# Side-chain swaps in a minibinder against the carboxysome shell protein CcmK2

The target was the bacterial carboxysome shell protein CcmK2.

Target sequence: MPIAVGMIETLGFPAVVEAADAMVKAARVTLVGYEKIGSGRVTVIVRGDVSEVQASVSAGLDSAKRVAGGEVLSHHIIARPHENLEYVLPIRYTEAVEQFRM

Starting binder sequence: DSEEELEKAGLKLIRRTFRKLARMLKRSKRPKARKIIIELAKDFRRDVIYIFRKYGPVNFYLYFLINQ

The two are predicted to dock like this:
């Protein structure tokens, strides 16, 4: 199971959308959530193997910085997230087989 | 820079962002990822409408540079 979590937080939707697109294109990661905190702060969240998440976040940061008016506020990679993190963040991973049934 | 140029820049950024969301949705096959992209698009649309009604289109570009 891919267990690593990658997150990029930006100021505004345009930059975070650019980051999310680059992240899923650059590596074998799955978009699993986003969180809008307020004051224009938006975070996108991906999951995958640690090396894939690392490559994904790197690509996402580069792309988000190219957006006019875009600003990257933070990024995080969590290689082995604690079980309780899934109750705090919208990062629950569903099995691919269940996703295909829909 | 002129107000007209700032308005054009803001509208271009909005259109580009929605176009990217649409392309992401077309590529995405997994139901959860599709739902997330759709929710991003809904939230972005809501913010755009709010900003345009409150500040007008000229201030949209500045709003994302300064406040959010």
């Amino acid at each position: 199971m891919p267990i690593a979590v990658g997150m990029i937080e930006t100021l505004g939707f345009p930059a975070v959308v650019e980051a999310a697109d680059a992240m899923v294109k650059a590596a074998r990661v799955t978009l699993v959530g986003y969180e809008k905190i307020g004051s224009g702060r938006v975070t996108v969240i991906v999951r995958g193997d640690v090396s894939e998440v690392q490559a994904s976040v790197s690509a996402g940061l580069d792309s988000a910085k190219r957006v006019a008016g875009g600003e990257v506020l933070s990024h995080h990679i969590i290689a082995r997230p604690h079980e309780n993190l899934e109750y705090v963040l919208p990062i629950r991973y569903t099995e691919a087989v269940e996703q295909f049934r829909m | 820079d002129s107000e007209e140029e700032l308005e054009k820049a803001g509208l271009k950024l909005i259109r580009r962002t929605f176009r990217k969301l649409a392309r992401m949705l077309k590529r995405s096959k997994r139901p959860k990822a599709r739902k997330i992209i759709i929710e991003l698009a809904k939230d972005f649309r809501r913010d755009v409408i709010y900003i345009f009604r409150k500040y007008g289109p000229v201030n949209f570009y500045l709003y994302f540079l300064i406040n959010q």

All structures and changes in binding described here were computed, not measured.

## 1. E39→K and L40→I

With E39→K and L40→I in its second helix, the variant was expected to be a stronger binder and became the parent sequence. I40 lay against the target's F13 and Y34, as leucine had. K39 still touched Y34, although the backbone hydrogen bond there was lost, as was one from binder K32 to the backbone of target R92. Isoleucine may have fitted the aromatic surface better, but the contacts did not explain the gain.

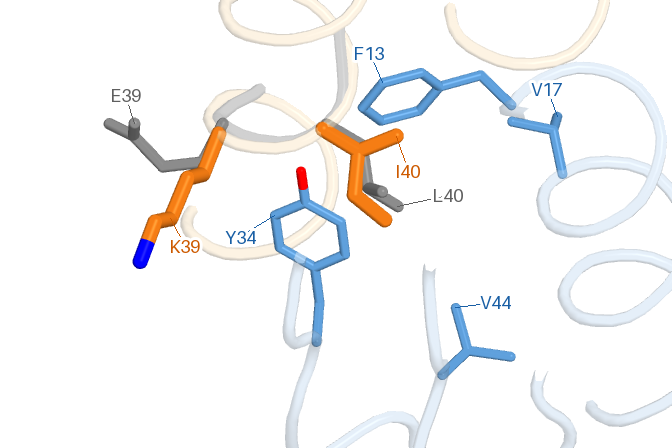
L40→I and E39→K near target F13, V17, Y34 and V44, with old side chains in gray, new ones in orange and target residues in blue. Each close-up shows one of several predicted models, with close polar atoms joined by dashes; a bond that most other predictions lack is treated as absent in the text.

## 2. M24→K, R30→H and K39→E

Combining M24→K, R30→H and K39→E gave a much weaker predicted binder, with no reliable docked arrangement. In the parent sequence, M24 of the first helix rested on target A20 and D21, loop residue R30 hydrogen-bonded to target T30, and K39 met target Y34. Putting a charge on the small nonpolar A20 may have been costly, though the swaps could not be separated.

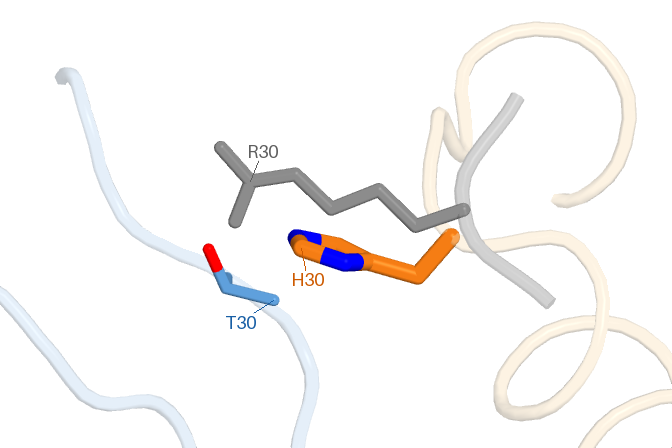
R30→H beside target T30, with the variant laid onto the earlier design's pose.

## 3. K20→M and K39→I

The variant carrying K20→M and K39→I was expected to bind more weakly. In the first helix, K20 had lain across target V17, E18 and D21, forming salt bridges with the acids. Methionine kept the packing but could not pair with those charges, a plausible source of the loss. I39 still touched target Y34, and binder R27 gained contact with target K25.

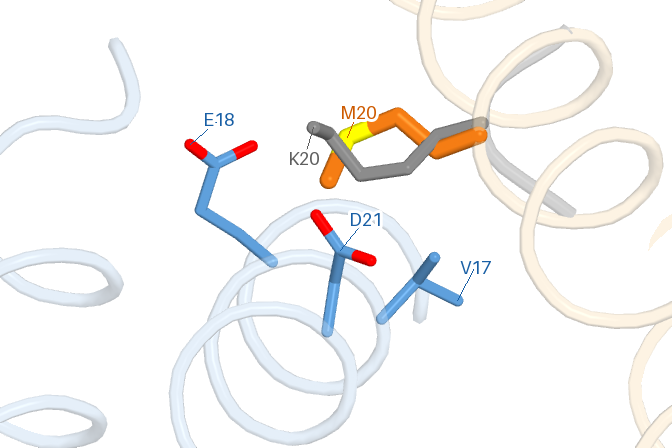
K20→M beside target V17, E18 and D21.

## 4. A33→W and K39→F

Predicted binding fell sharply with A33→W and K39→F, both in the second helix. The complex could no longer be modelled with confidence. A33 had only grazed target L31, while K39 had leaned on target Y34. Tryptophan may have needed more room than the alanine site offered, but phenylalanine could also have contributed.

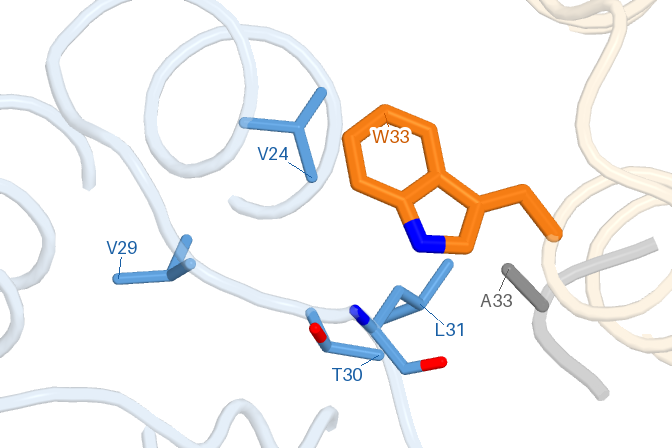
A33→W near target V24, V29, T30 and L31.

## 5. L21→V and K35→P

L21→V together with K35→P was expected to make a weaker binder. Valine preserved the first helix's contact with target V17, and position 35 had no lasting target contact before or after. The cost may have been structural, since proline interrupts helical hydrogen bonding and valine suits helices less well than leucine.

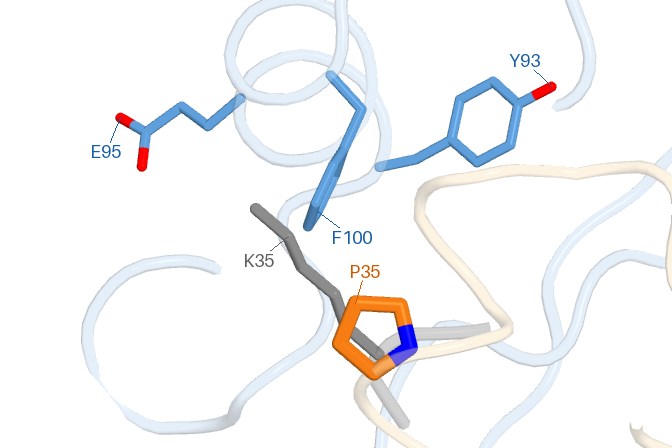
K35→P with target Y93, E95 and F100.

## 6. L13→P, I36→R and N67→Q

A far weaker binder was predicted for L13→P, I36→R and N67→Q, and its placement on the target was uncertain. L13 had covered target P14, I36 had sat on the target strand at L31, V32 and G33, and N67 in the third helix had brushed target L11. A proline within the first helix and a charge on a nonpolar strand surface were both plausible liabilities.

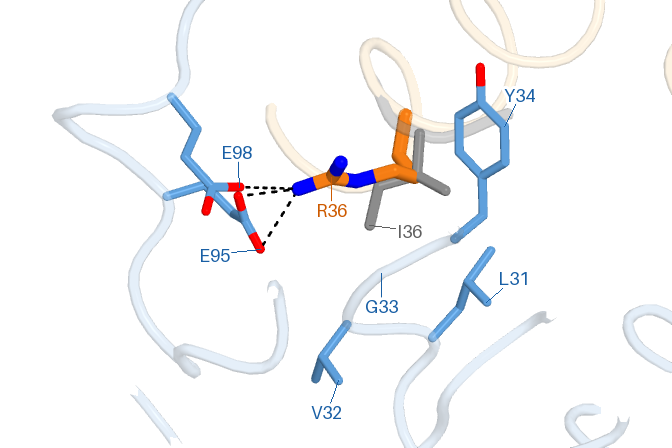
I36→R near target L31, V32, G33 and Y34.

## 7. L21→P

On its own, L21→P was expected to weaken binding greatly. Leucine had pressed against target V17, whereas the variant found no dependable binding position. Proline probably both removed that hydrophobic contact and distorted the first helix right beside K20.

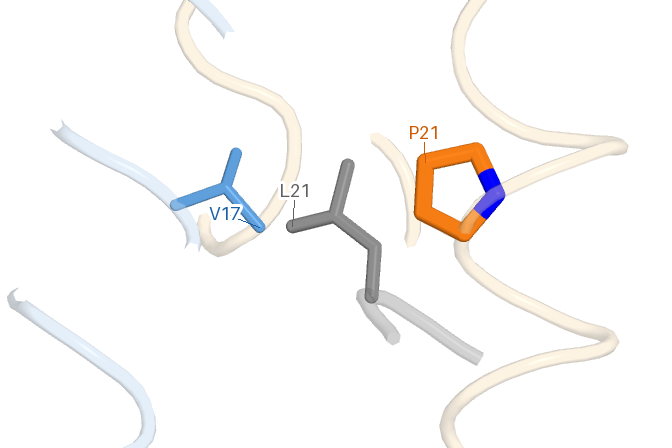
L21→P beside target V17.

## 8. K32→R, I36→F and F44→W

The second-helix swaps K32→R, I36→F and F44→W produced a much weaker predicted binder that could not be docked convincingly. K32 had scarcely reached target R92, but I36 had fitted against target L31 to G33, and F44 against target F13 and P14. Enlarging these packed side chains together may have crowded the interface.

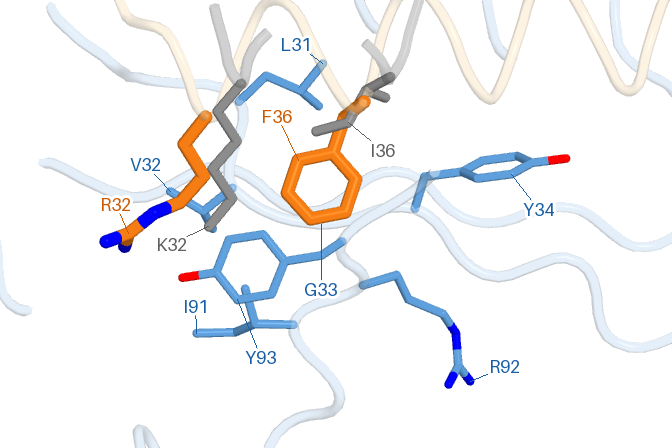
I36→F and K32→R near target L31 to Y34 and I91 to Y93.

## 9. L21→G

With L21→G alone, the variant was expected to be a far weaker binder. No trustworthy complex emerged. Glycine left no side chain to meet target V17 and probably loosened the first helix. Together with the proline and valine variants, this suggested that position 21 needed both hydrophobic bulk and a preference for helical structure.

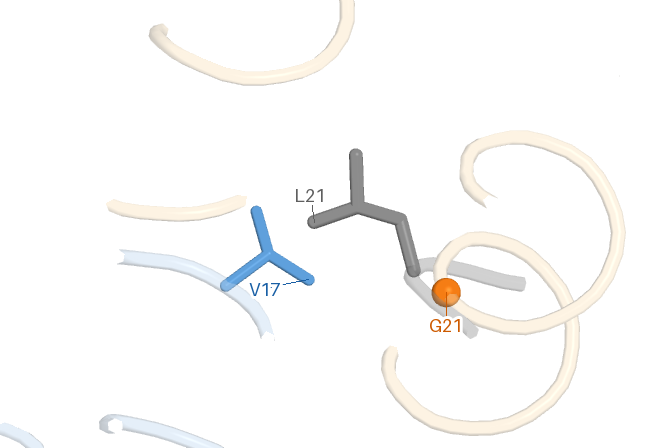
L21→G beside target V17, with the variant laid onto the earlier design's pose.

## 10. K32→R

The single swap K32→R yielded a stronger predicted binder, which became the parent sequence. Where lysine had made only glancing contact with target R92, arginine lay against target V32 and hydrogen-bonded to its backbone. Its reach and hydrogen-bond donors probably suited this exposed stretch of strand. The loss in variant 8 therefore more likely came from the accompanying aromatic swaps.

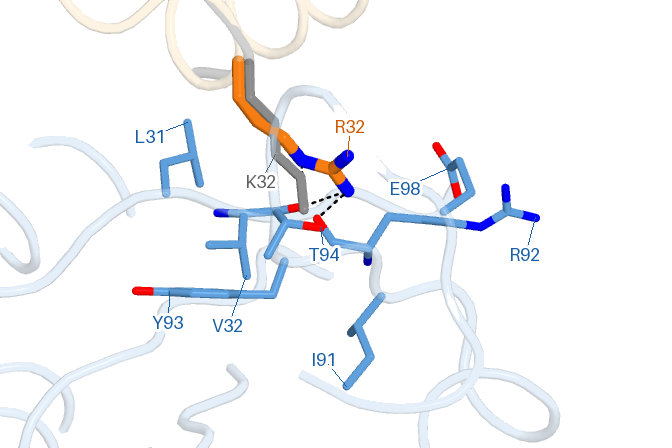
K32→R near target L31, V32 and R92.

## 11. N67→H

N67→H left expected binding essentially unchanged and was not retained. Near the end of the third helix, asparagine had skimmed target L11, S39 and R41, and histidine skimmed S39 and G40. Neither side chain appeared to carry much of the interface.

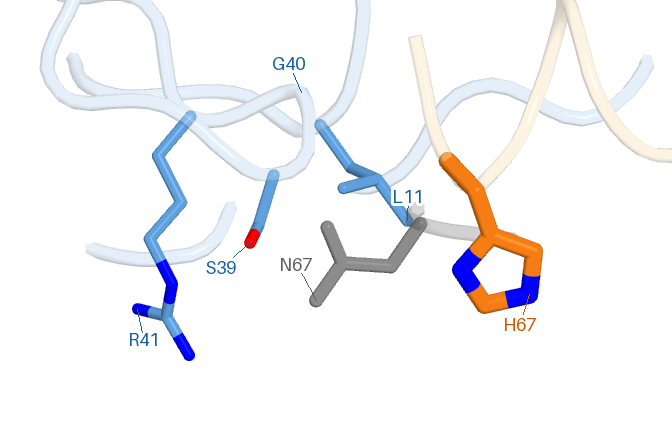
N67→H near target L11, S39, G40 and R41.

## 12. R27→F and F44→W

Pairing R27→F with F44→W was expected to give a much weaker binder. R27 in the first helix had formed a salt bridge with target D21, despite the like charge of target K25 nearby. Phenylalanine made no stable contact. W44 still met target F13 and P14, so the lost ion pair was the more visible explanation, although tryptophan's bulk may also have mattered.

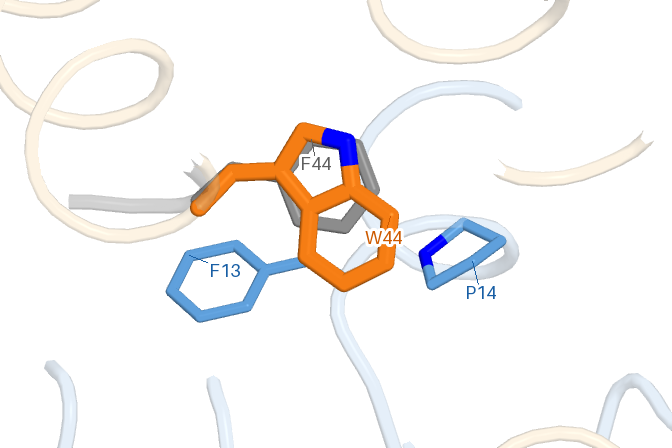
F44→W beside target F13 and P14.

## 13. R16→S, K20→Q and I40→A

Binding was predicted to be far weaker after R16→S, K20→Q and I40→A, and no well-defined complex was obtained. R16 had paired with target E18, K20 with target E18 and D21, and I40 had covered target F13 and Y34. The swaps removed positive charge from the first helix and hydrophobic bulk from the second, probably undermining both sides of the interface.

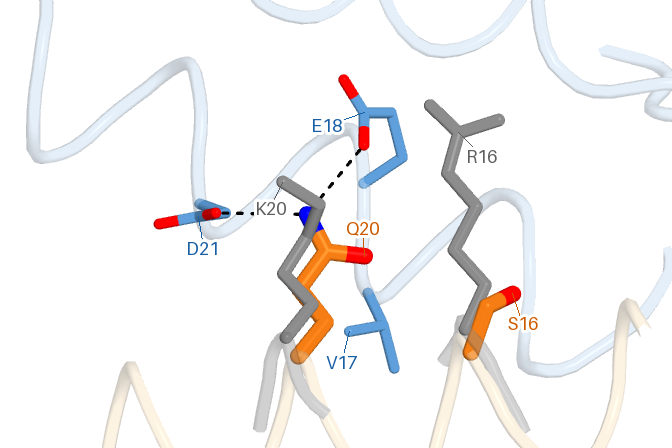
K20→Q and R16→S near target V17, E18 and D21.

## 14. L21→V and R30→F

The variant with L21→V and R30→F was expected to be a weaker binder. V21 again reached target V17, while F30 lost arginine's faint contact with target T30. These small differences did not explain the result. Both variants containing V21 had fared worse, which cast suspicion on valine without isolating it.

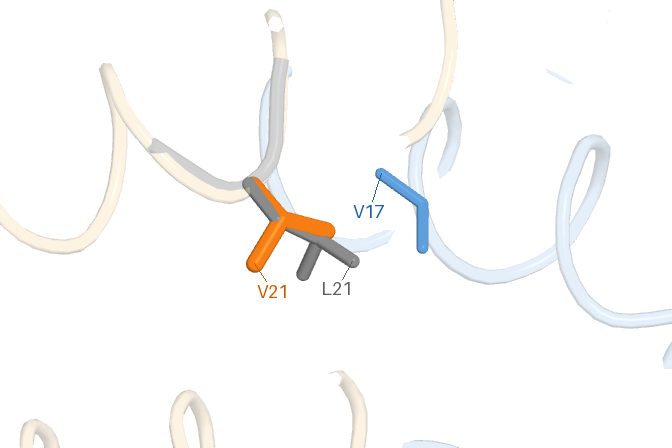
L21→V beside target V17.

## 15. R27→W and D43→E

R27→W and D43→E led to a large drop in predicted binding. In the second helix, E43 retained aspartate's packing on target F13 and Y34 and its hydrogen bond to Y34. W27, however, gave up the salt bridge to target D21, and binder R23 now lay near the like-charged target K25. As in variant 12, an aromatic at 27 accompanied a large loss, suggesting that the charge mattered.

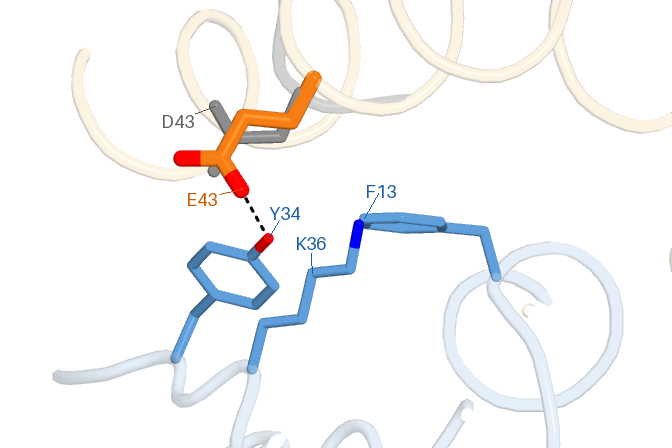
D43→E near target F13, Y34 and K36.

## 16. A9→M, D47→E and F60→Y

A stronger binder was expected from A9→M, D47→E and F60→Y, and this variant became the parent sequence. Position 9 stayed clear of the target. E47 in the second helix exchanged aspartate's salt bridge with target K36 for packing on target F13.

In the third helix, F60 had made no steady contact, but Y60 settled on target G12 and P14 and hydrogen-bonded to the F13 backbone. Binder Y61 also reached target G69, and binder F64 reached target L11 and G40. Broader coverage of this region may have outweighed the lost ion pair, though no swap could be credited alone.

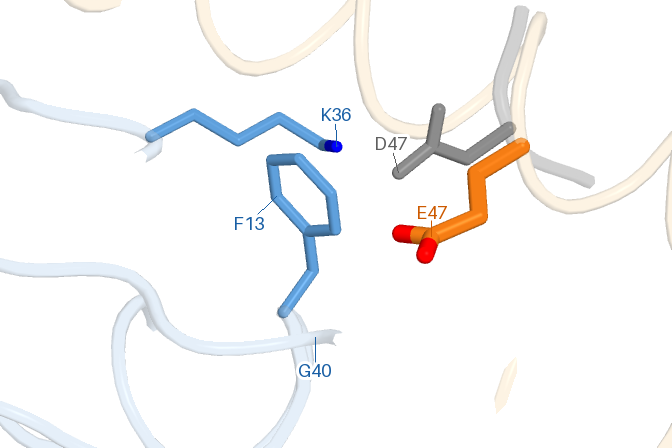
D47→E near target F13, K36 and G40.

## 17. R30→D, I36→V and F52→E

With R30→D, I36→V and F52→E, the variant was expected to bind more strongly and became the parent sequence. V36 kept target L31 and G33 but touched Y34 instead of V32. D30 only brushed target T30, which arginine had packed against, and position 52 in the second helix remained off the interface.

Binder R32 lost its hydrogen bond to the target V32 backbone, and binder Y60 lost its bond to target F13 and its contact with G12. The contacts thus offered no clear reason for the gain. A smaller residue at 36 or a less positive binder surface may have helped.

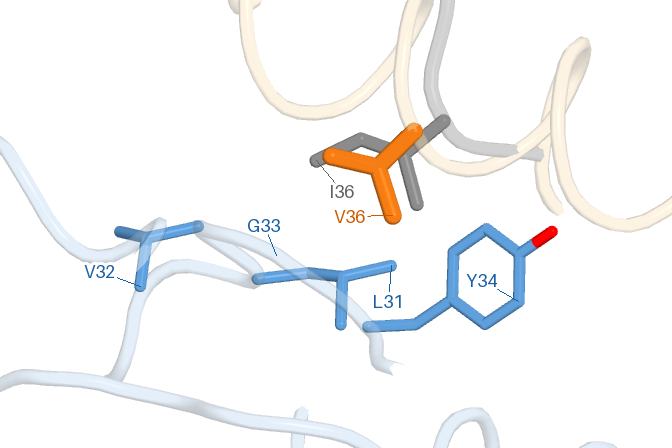
I36→V beside target L31, V32, G33 and Y34.

## 18. A33→L

A33→L alone made a weaker predicted binder. Leucine packed against target L31, which alanine had hardly touched, yet the added contact brought no benefit. Along with the tryptophan variant, this suggested that the second helix needed a small residue here to sit close to the target strand.

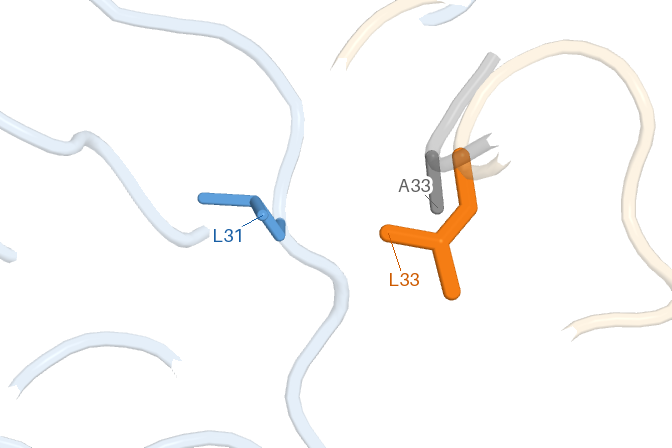
A33→L beside target L31.

## 19. K20→Y

The K20→Y variant was expected to be a weaker binder. Tyrosine touched target E18 and D21 and hydrogen-bonded to E18, but lysine's salt bridges and its packing on target V17 disappeared. Binder Y61 also lost target P14. As with methionine and glutamine, a neutral side chain appeared to be a poor substitute for positive charge.

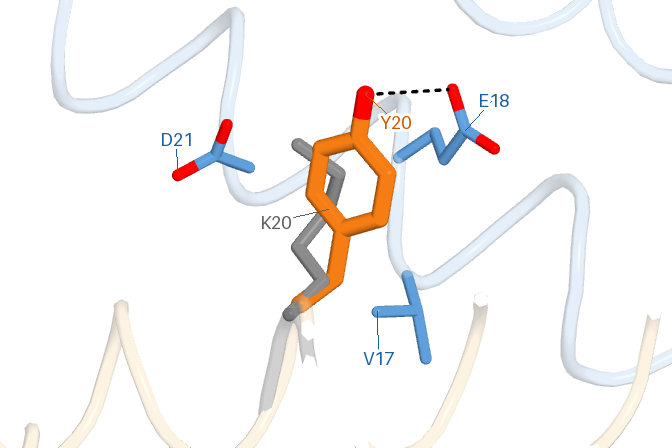
K20→Y beside target V17, E18 and D21.

## What the predictions favored

Variant 17 was the best overall, with a confidently modelled interface and much stronger expected binding than the starting design. It carried A9→M, R30→D, K32→R, I36→V, E39→K, L40→I, D47→E, F52→E and F60→Y.

Final binder sequence: DSEEELEKMGLKLIRRTFRKLARMLKRSKDPRARKVIIKIAKDFRREVIYIERKYGPVNYYLYFLINQ

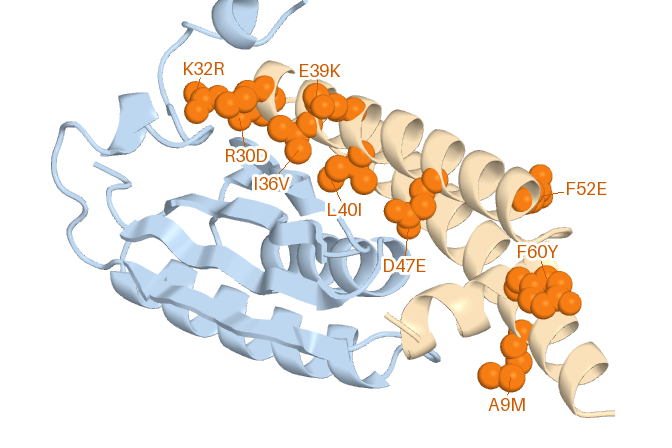
The final complex, with the target in pale blue, the binder in pale orange and side chains that differ from the start as orange spheres.

Along the binder's first helix, the predictions favored positive R16, K20 and R27 facing target E18 and D21. Between them, L13, T17, L21 and M24 covered target P14, V17 and A20, with leucine the preferred residue at 21.

On the second helix, they favored arginine at 32 against target V32, a small residue at 33 and a compact hydrophobic one at 36. Target F13 and Y34 were enclosed by binder K39, I40, D43, F44 and E47, with D43 hydrogen-bonding to Y34. Binder Y61 on target P14 and Q68 on target L11 and S39 completed the interface.

The changes to avoid were neutral residues at 20 or 27, proline or glycine in the contacting helices, and extra bulk at 33, 36 or 44. This advice was firmest at 20, 21, 32 and 33, where single swaps isolated the predicted effect.